Biochemist: The target is a glutaredoxin from a Spirochaetales bacterium: MFEQVEFTAVPGTKTEHDIAILALSTCGFCKRGMEFLQAQHFAYRFIYLDLIPPELKQKVKEEFKAKFQSSLSYPALVLDRQKMTIGFIKRQWEELLGISTEEIPEVLPSDGTEVD

The starting binder is a 116-residue nanobody: EVQLVESGGGQVETGGSLRLSCQASGSTSSIHNMAWFRQRPGKEREFVATIQVANDFITYGSSVKGRFTISRDNAKSTVYLQMNSLKPEDTAVYYCYALGGDRHSWGQGTQVTVSS

Folding the sequences together gives this model.
Amino acid sequence: MFEQVEFTAVPGTKTEHDIAILALSTCGFCKRGMEFLQAQHFAYRFIYLDLIPPELKQKVKEEFKAKFQSSLSYPALVLDRQKMTIGFIKRQWEELLGISTEEIPEVLPSDGTEVD
Amino acid sequence: EVQLVESGGGQVETGGSLRLSCQASGSTSSIHNMAWFRQRPGKEREFVATIQVANDFITYGSSVKGRFTISRDNAKSTVYLQMNSLKPEDTAVYYCYALGGDRHSWGQGTQVTVSS
């Protein structure tokens, strides 16, 4: 998938997933998404589709639509060539990447119904 | 362009339930994500829930997970937020959001007030 374009690799200690970012060089949400990945220490690869020949950009858009039944928009995160998200919503990326941020409510003492 | 109209807000007692609706119109076939955000008094707008249209991938904010449910009706371009076990801290203006065609669209908001 996306074999005809060259991605830029960004190293990280978390390497268990193939994380591909389809981006535009002028896109603020794209930059925020990649900053999030870097802060979480994920290895990932990205491409700025506005900086490659238009015919290659068009091929990437067609492959994305064929695989995911969705038009491409930015940023797009493609996980393990199987799952994708569009847009940077931090909680959405956390869920997709398996980062737990759940806050477990503290159970307050009740009127003496607790064991112990 | 996409226009979003929220409905279903109101006042409810602690422990009660409300269901919000958001109707999208216009260029709805371009929508990739629909979401709910809220703005509590004196706070910045915060993430509540999102659903990705292509695959129904759902993500919740930590403070509402387990109490709120996002869903959508594909035929009507409508997203819903079922809010159960409401608390006073859920008092906010709830905004519908859509990402489509690289555009970020917001509704006008609907007030939810949870009384003690």

Which site are we discussing?

Structural biologist: It comprises the target's Met84–Ile86 strand, loop residues including Ser71, Ser73 and Ile89, and helical residues including Phe29, Arg91, Gln92 and Glu95. Numbering runs sequentially along each chain, without an antibody scheme. All structures and outcomes are computed, and none has been confirmed by experiment.

Biochemist: Should I expect T59D, in CDR2, to change binding?

Structural biologist: The starting design has no reliable pose, so Thr59 has no assignable partners. Predicted binding changes for the worse. The variant cannot be placed either, leaving the cause unclear.

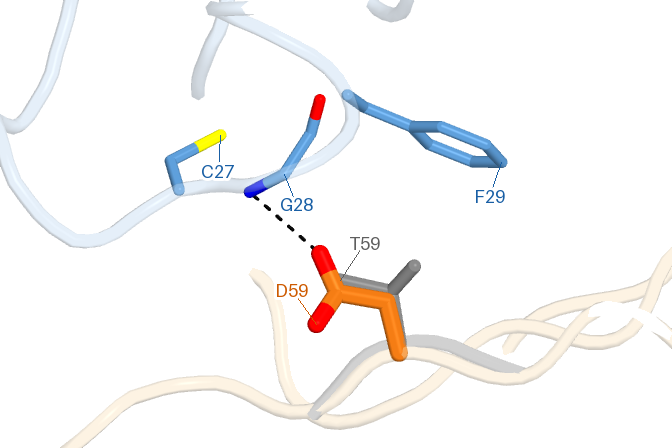
T59D near target Cys27 and Phe29, with the old side chain gray, the new one orange and target residues blue. Throughout, dashed lines are the polar contacts of just the one model drawn; some don't hold up in repeat predictions, and the text doesn't count them.

Biochemist: Does D102F, in CDR3, reduce affinity?

Structural biologist: Yes, it reduces predicted affinity. With neither version docked convincingly, contacts cannot explain why.

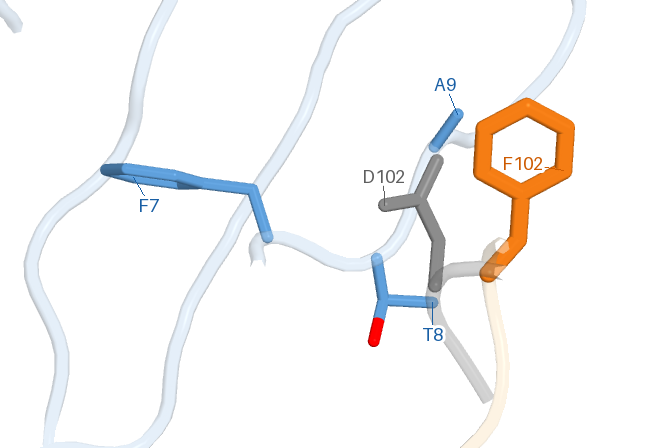
D102F near target Phe7, Thr8 and Ala9.

Biochemist: Does G101S/D102K, in the same loop, improve on the starting design?

Structural biologist: No, modelled binding declines. The pose remains uncertain, and the two effects cannot be separated.

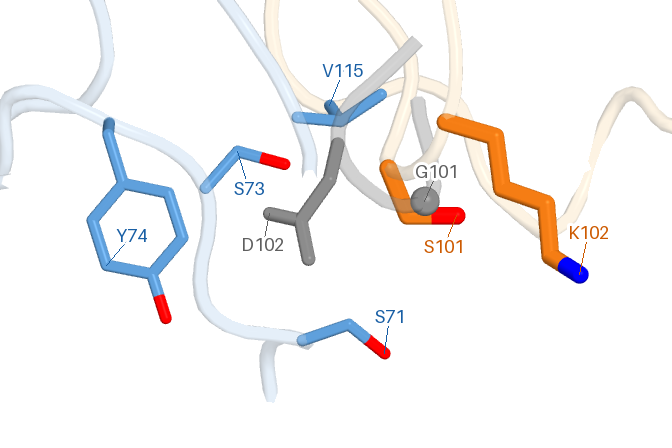
G101S/D102K near target Ser71, Ser73 and Tyr74.

Biochemist: Tell me whether N33Q/N55L, in CDR1 and CDR2, gains or loses affinity.

Structural biologist: It loses predicted affinity, again without a dependable interface to interpret.

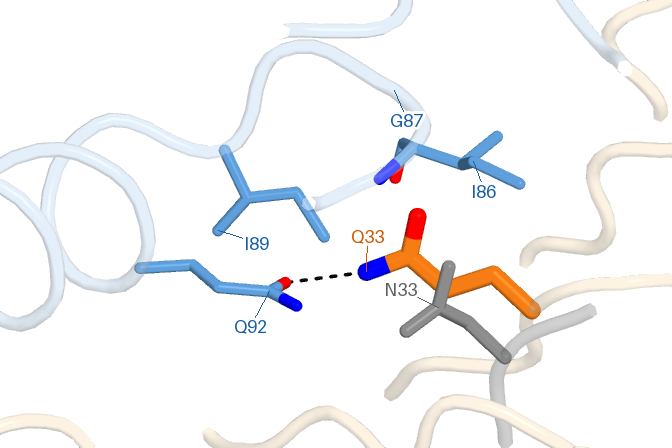
N33Q near target Ile86, Ile89 and Gln92.

Biochemist: Should I prioritize H104D, in CDR3?

Structural biologist: His104 has no defined partner at this stage. Yes, predicted binding rises greatly, making this the best design so far. A credible pose appears, with Asp104 against target Phe29. That contact does not obviously call for a negative charge, so the benefit may be indirect, perhaps through the loop's shape.

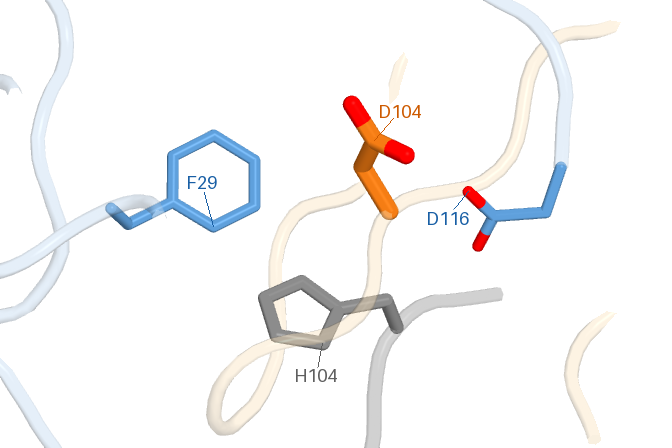
H104D near target Phe29 and Asp116.

Biochemist: With H104D carried forward, should I expect N33D/D104I to leave binding intact?

Structural biologist: Binder Asn33 hydrogen-bonds to the target's Ile86 backbone and Gln92 and rests against Ile89, while Asp104 meets target Phe29. Expect much worse binding. The pose becomes uncertain. A charge beside hydrophobic Ile89 could be costly, but either substitution may be responsible.

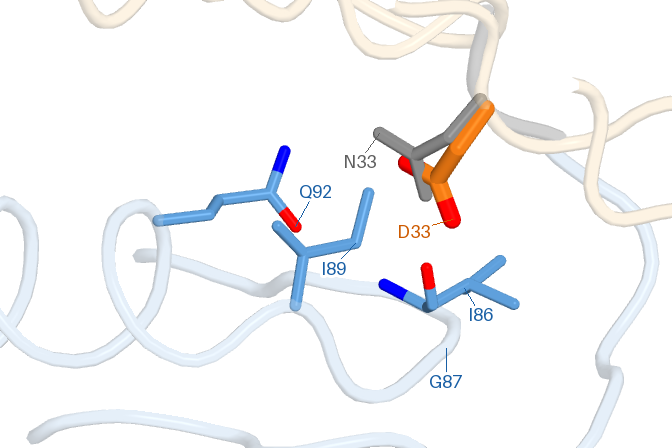
N33D near target Ile86, Ile89 and Gln92.

Biochemist: Does Y97S, at the base of CDR3, reduce affinity?

Structural biologist: Tyr97 lies against target Ile89. Yes, predicted affinity drops sharply. Serine makes no lasting contact, the pose shifts, and binder Leu99 leaves target Phe29 and Gly87, although the binder's Tyr60 backbone gains a hydrogen bond to target Arg91. Tyrosine may help position CDR3.

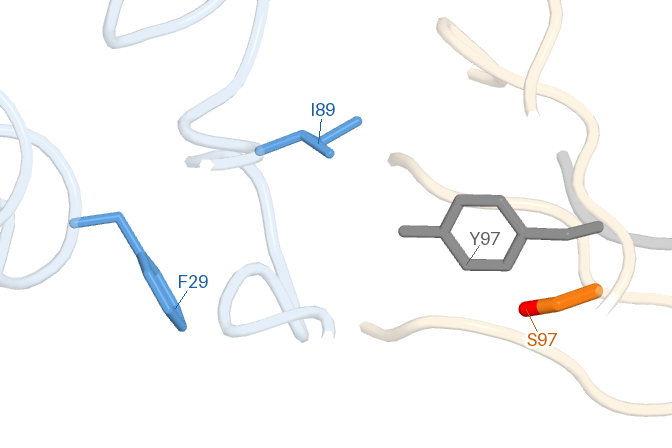
Y97S near target Phe29 and Ile89.

Biochemist: Does N33Y/T50K improve on the best design so far?

Structural biologist: Asn33 contacts target Ile86, Ile89 and Gln92, and Thr50 in CDR2 also touches that glutamine. No, computed binding declines steeply, and no clear pose remains. One or both larger side chains may crowd the interface.

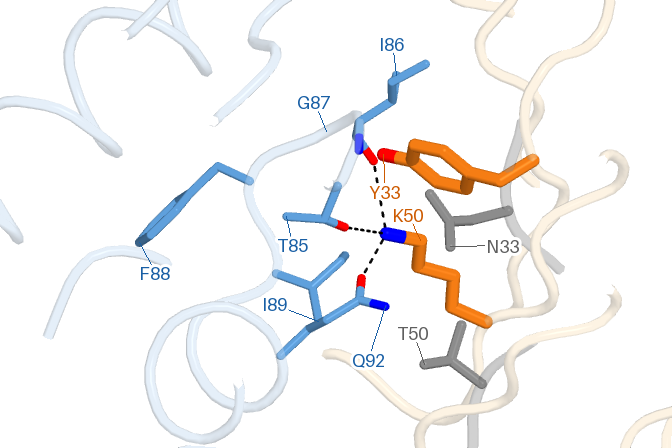
N33Y/T50K near target Ile86, Ile89 and Gln92.

Biochemist: Tell me whether T59H/D104I gains or loses affinity.

Structural biologist: Thr59 sits against target Arg91, Gln92 and Glu95, and Asp104 against target Phe29. The variant loses much of its predicted affinity and cannot be placed reliably. Histidine may fit the helix poorly, but D104I has now appeared in two large losses without being isolated.

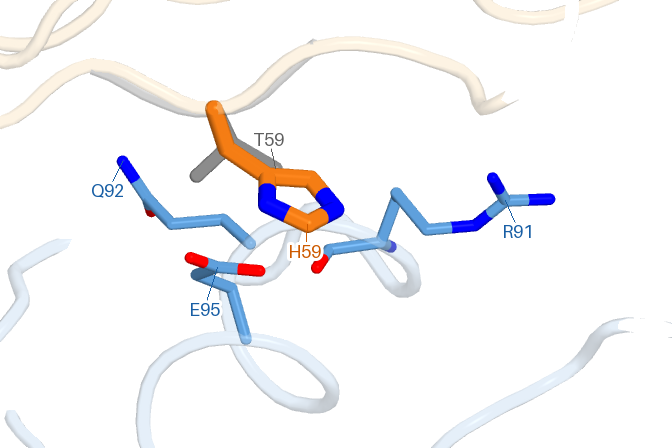
T59H near target Arg91, Gln92 and Glu95.

Biochemist: Should I prioritize Q52N/F57Y, both in CDR2?

Structural biologist: Gln52 hydrogen-bonds to the target backbone at Met84 and Ile86 and touches Thr85. Phe57 covers target Thr85, Gln92, Glu95 and Leu96. No, deprioritize it, as predicted binding falls. Asn52 bonds to target Thr85, Gln92 and the Ile86 backbone. Tyr57 bonds to target Glu95 but leaves Thr85 and Leu96. Lost packing may outweigh the contacts gained here and nearby.

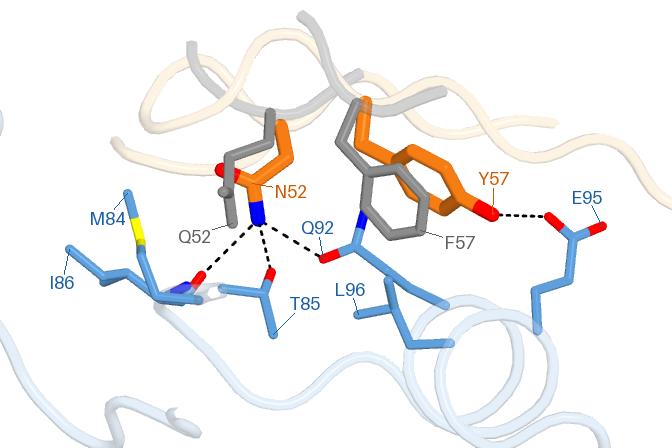
Q52N/F57Y near target Thr85, Gln92, Glu95 and Leu96.

Biochemist: Should I expect N55F to change binding?

Structural biologist: Asn55 only grazes target Met84. Predicted binding changes greatly for the worse. Phenylalanine settles against Met84, but binder Gln52 trades its backbone bond there for bonds to target Thr85 and Gln92, and binder Asn33 loses its bond to Gln92. The ring may be accommodated at its neighbors' expense.

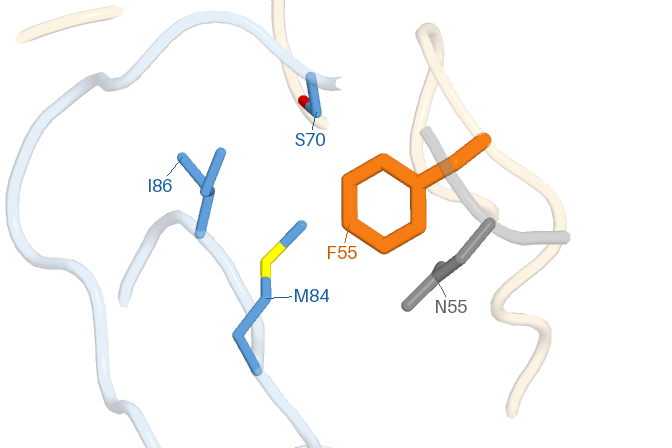
N55F near target Ser70, Met84 and Ile86.

Biochemist: Does Y97P reduce affinity?

Structural biologist: This again removes the ring beside target Ile89. Yes, modelled affinity falls. Proline finds no stable partner, and binder Leu99 loses target Phe29 and Gly87, consistent with tyrosine supporting the loop.

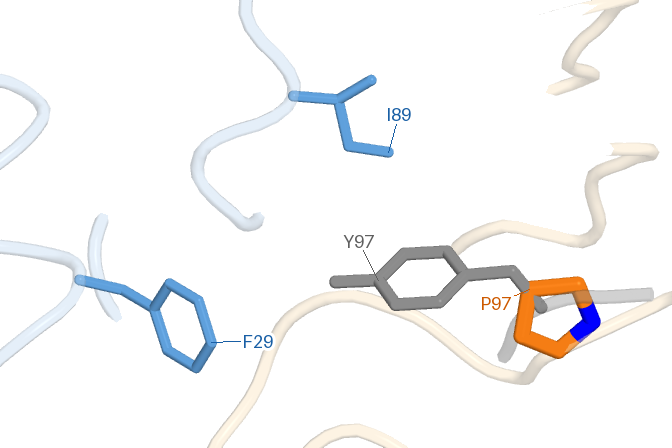
Y97P near target Phe29 and Ile89.

Biochemist: Does Q52E/D102N improve on the best design so far?

Structural biologist: Gln52 bonds to the target strand's backbone, while Asp102 brushes target Cys27, Phe29 and Tyr74. No, predicted binding declines severely, and the pose is no longer trustworthy. Glutamate lacks the amide's hydrogen-bond donor, which may matter at the strand, though D102N could contribute.

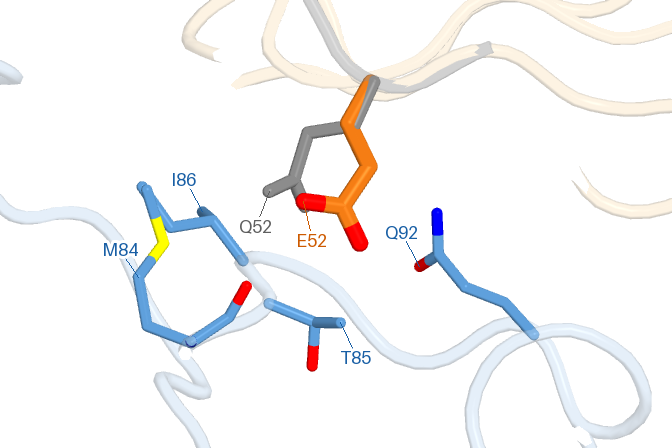
Q52E near target Met84, Thr85 and Ile86.

Biochemist: Tell me whether T50D/T59Q gains or loses affinity.

Structural biologist: Both threonines touch target Gln92, and Thr59 also reaches target Arg91 and Glu95. It loses heavily in predicted affinity, with no settled pose. This helix may prefer compact, neutral partners.

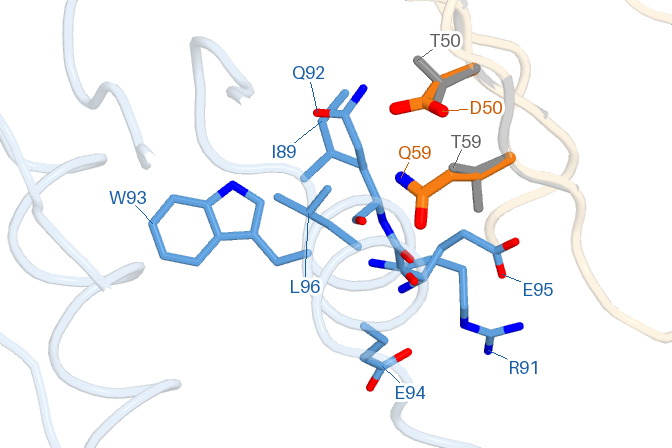
T50D/T59Q near target Arg91, Gln92 and Glu95.

Biochemist: Should I prioritize Y97F?

Structural biologist: This takes just the hydroxyl from the ring against target Ile89. No, expected binding falls sharply. Phenylalanine only skims Ile89, so an aromatic ring alone seems insufficient. The contacts do not explain why the loss exceeds proline's.

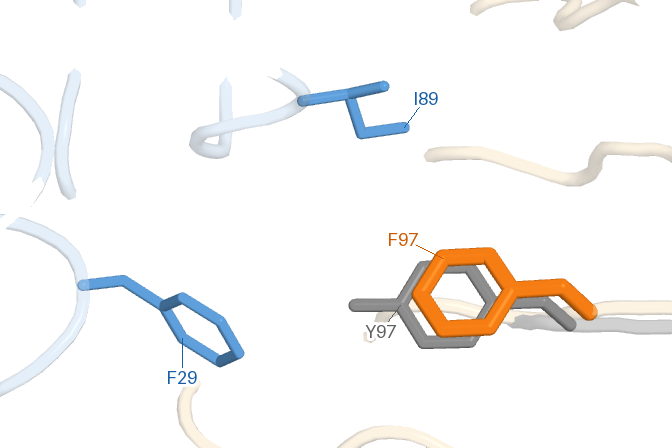
Y97F near target Phe29 and Ile89.

Biochemist: Should I expect N33L/G100A to leave binding intact, or change it?

Structural biologist: Asn33 bonds to target Ile86 and Gln92 and touches Ile89, while Gly100 in CDR3 has no regular partner. Predicted binding changes greatly for the better, giving a new best design so far. Leu33 gives up those bonds and keeps the Ile89 contact. Binder Phe37 joins it there, His32 meets target Ser71, and Gln52 bonds to target Gln92 instead of Met84. Binder Tyr97 and Leu99 leave target Ile89 and Phe29, respectively. A more hydrophobic setting plausibly suits Ile89, but alanine could also help by stiffening CDR3.

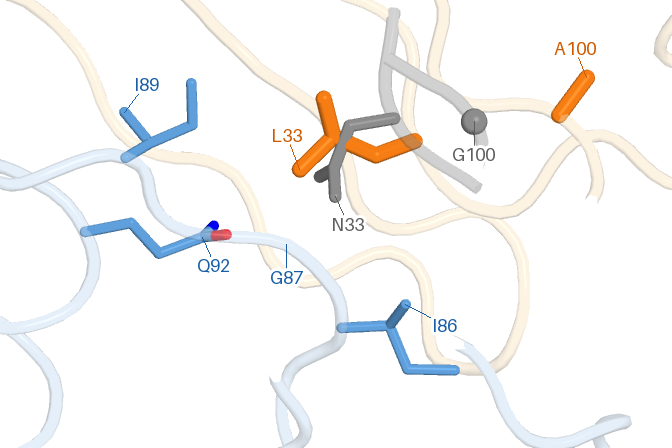
N33L/G100A near target Ile86, Ile89 and Gln92.

Biochemist: With that pair added, does L99H/D104H reduce affinity?

Structural biologist: In CDR3, Leu99 now rests on target Ile86, and Asp104 scarcely reaches target Phe29. No, it raises predicted affinity, and both substitutions are kept. His99 hydrogen-bonds to target Ser73, and His104 lies against target Phe29. A polar partner for serine and a ring beside phenylalanine could each help. Position 104 is back to its original histidine, suggesting that its preference depends on the surrounding residues.

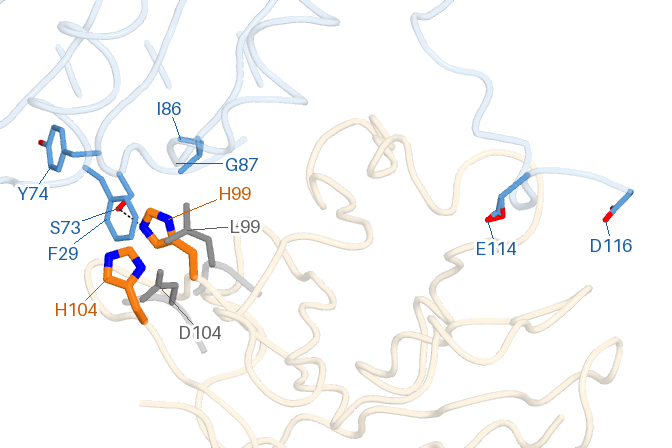
L99H/D104H near target Phe29, Ser73 and Ile86.

Biochemist: Which design is best overall?

Structural biologist: The one carrying N33L/L99H/G100A relative to the start, with far better predicted binding and a confidently modelled interface: EVQLVESGGGQVETGGSLRLSCQASGSTSSIHLMAWFRQRPGKEREFVATIQVANDFITYGSSVKGRFTISRDNAKSTVYLQMNSLKPEDTAVYYCYAHAGDRHSWGQGTQVTVSS

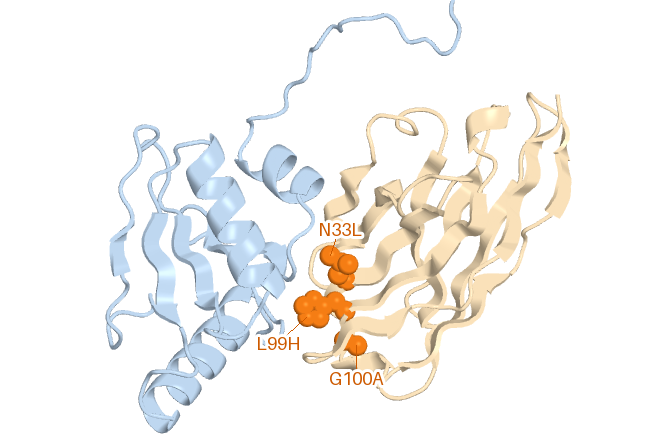
The final complex, with the target pale blue, the binder pale orange and the N33L/L99H/G100A side chains as orange spheres.

Biochemist: What does this target want from a binder?

Structural biologist: The predictions favor hydrophobic side chains around target Ile89, supplied by binder Leu33 and framework Phe47. Along the target's strand and helix, they favor a neutral amide at binder position 52, bonding to the Ile86 backbone and Gln92. Binder Phe57 provides a ring across target Thr85, Gln92, Glu95 and Leu96. Compact Thr50 and Thr59 meet target Gln92, with Thr59 bonding to it and to Glu95. Support for these choices comes from contacts and paired substitutions, so individual contributions remain uncertain.

Target Ser73 takes polar partners, forming hydrogen bonds with binder His99, Asp102 and the Gly101 backbone, with His32 packed alongside. Target Phe29 accepts aspartate or histidine at binder position 104, depending on context.

The predictions also favor keeping binder Tyr97, even though its direct contact disappears, because every replacement tried fares worse. They argue against phenylalanine at binder position 55 and, more tentatively, against charges at 33, 50 or 52, larger residues at 59, and isoleucine at 104.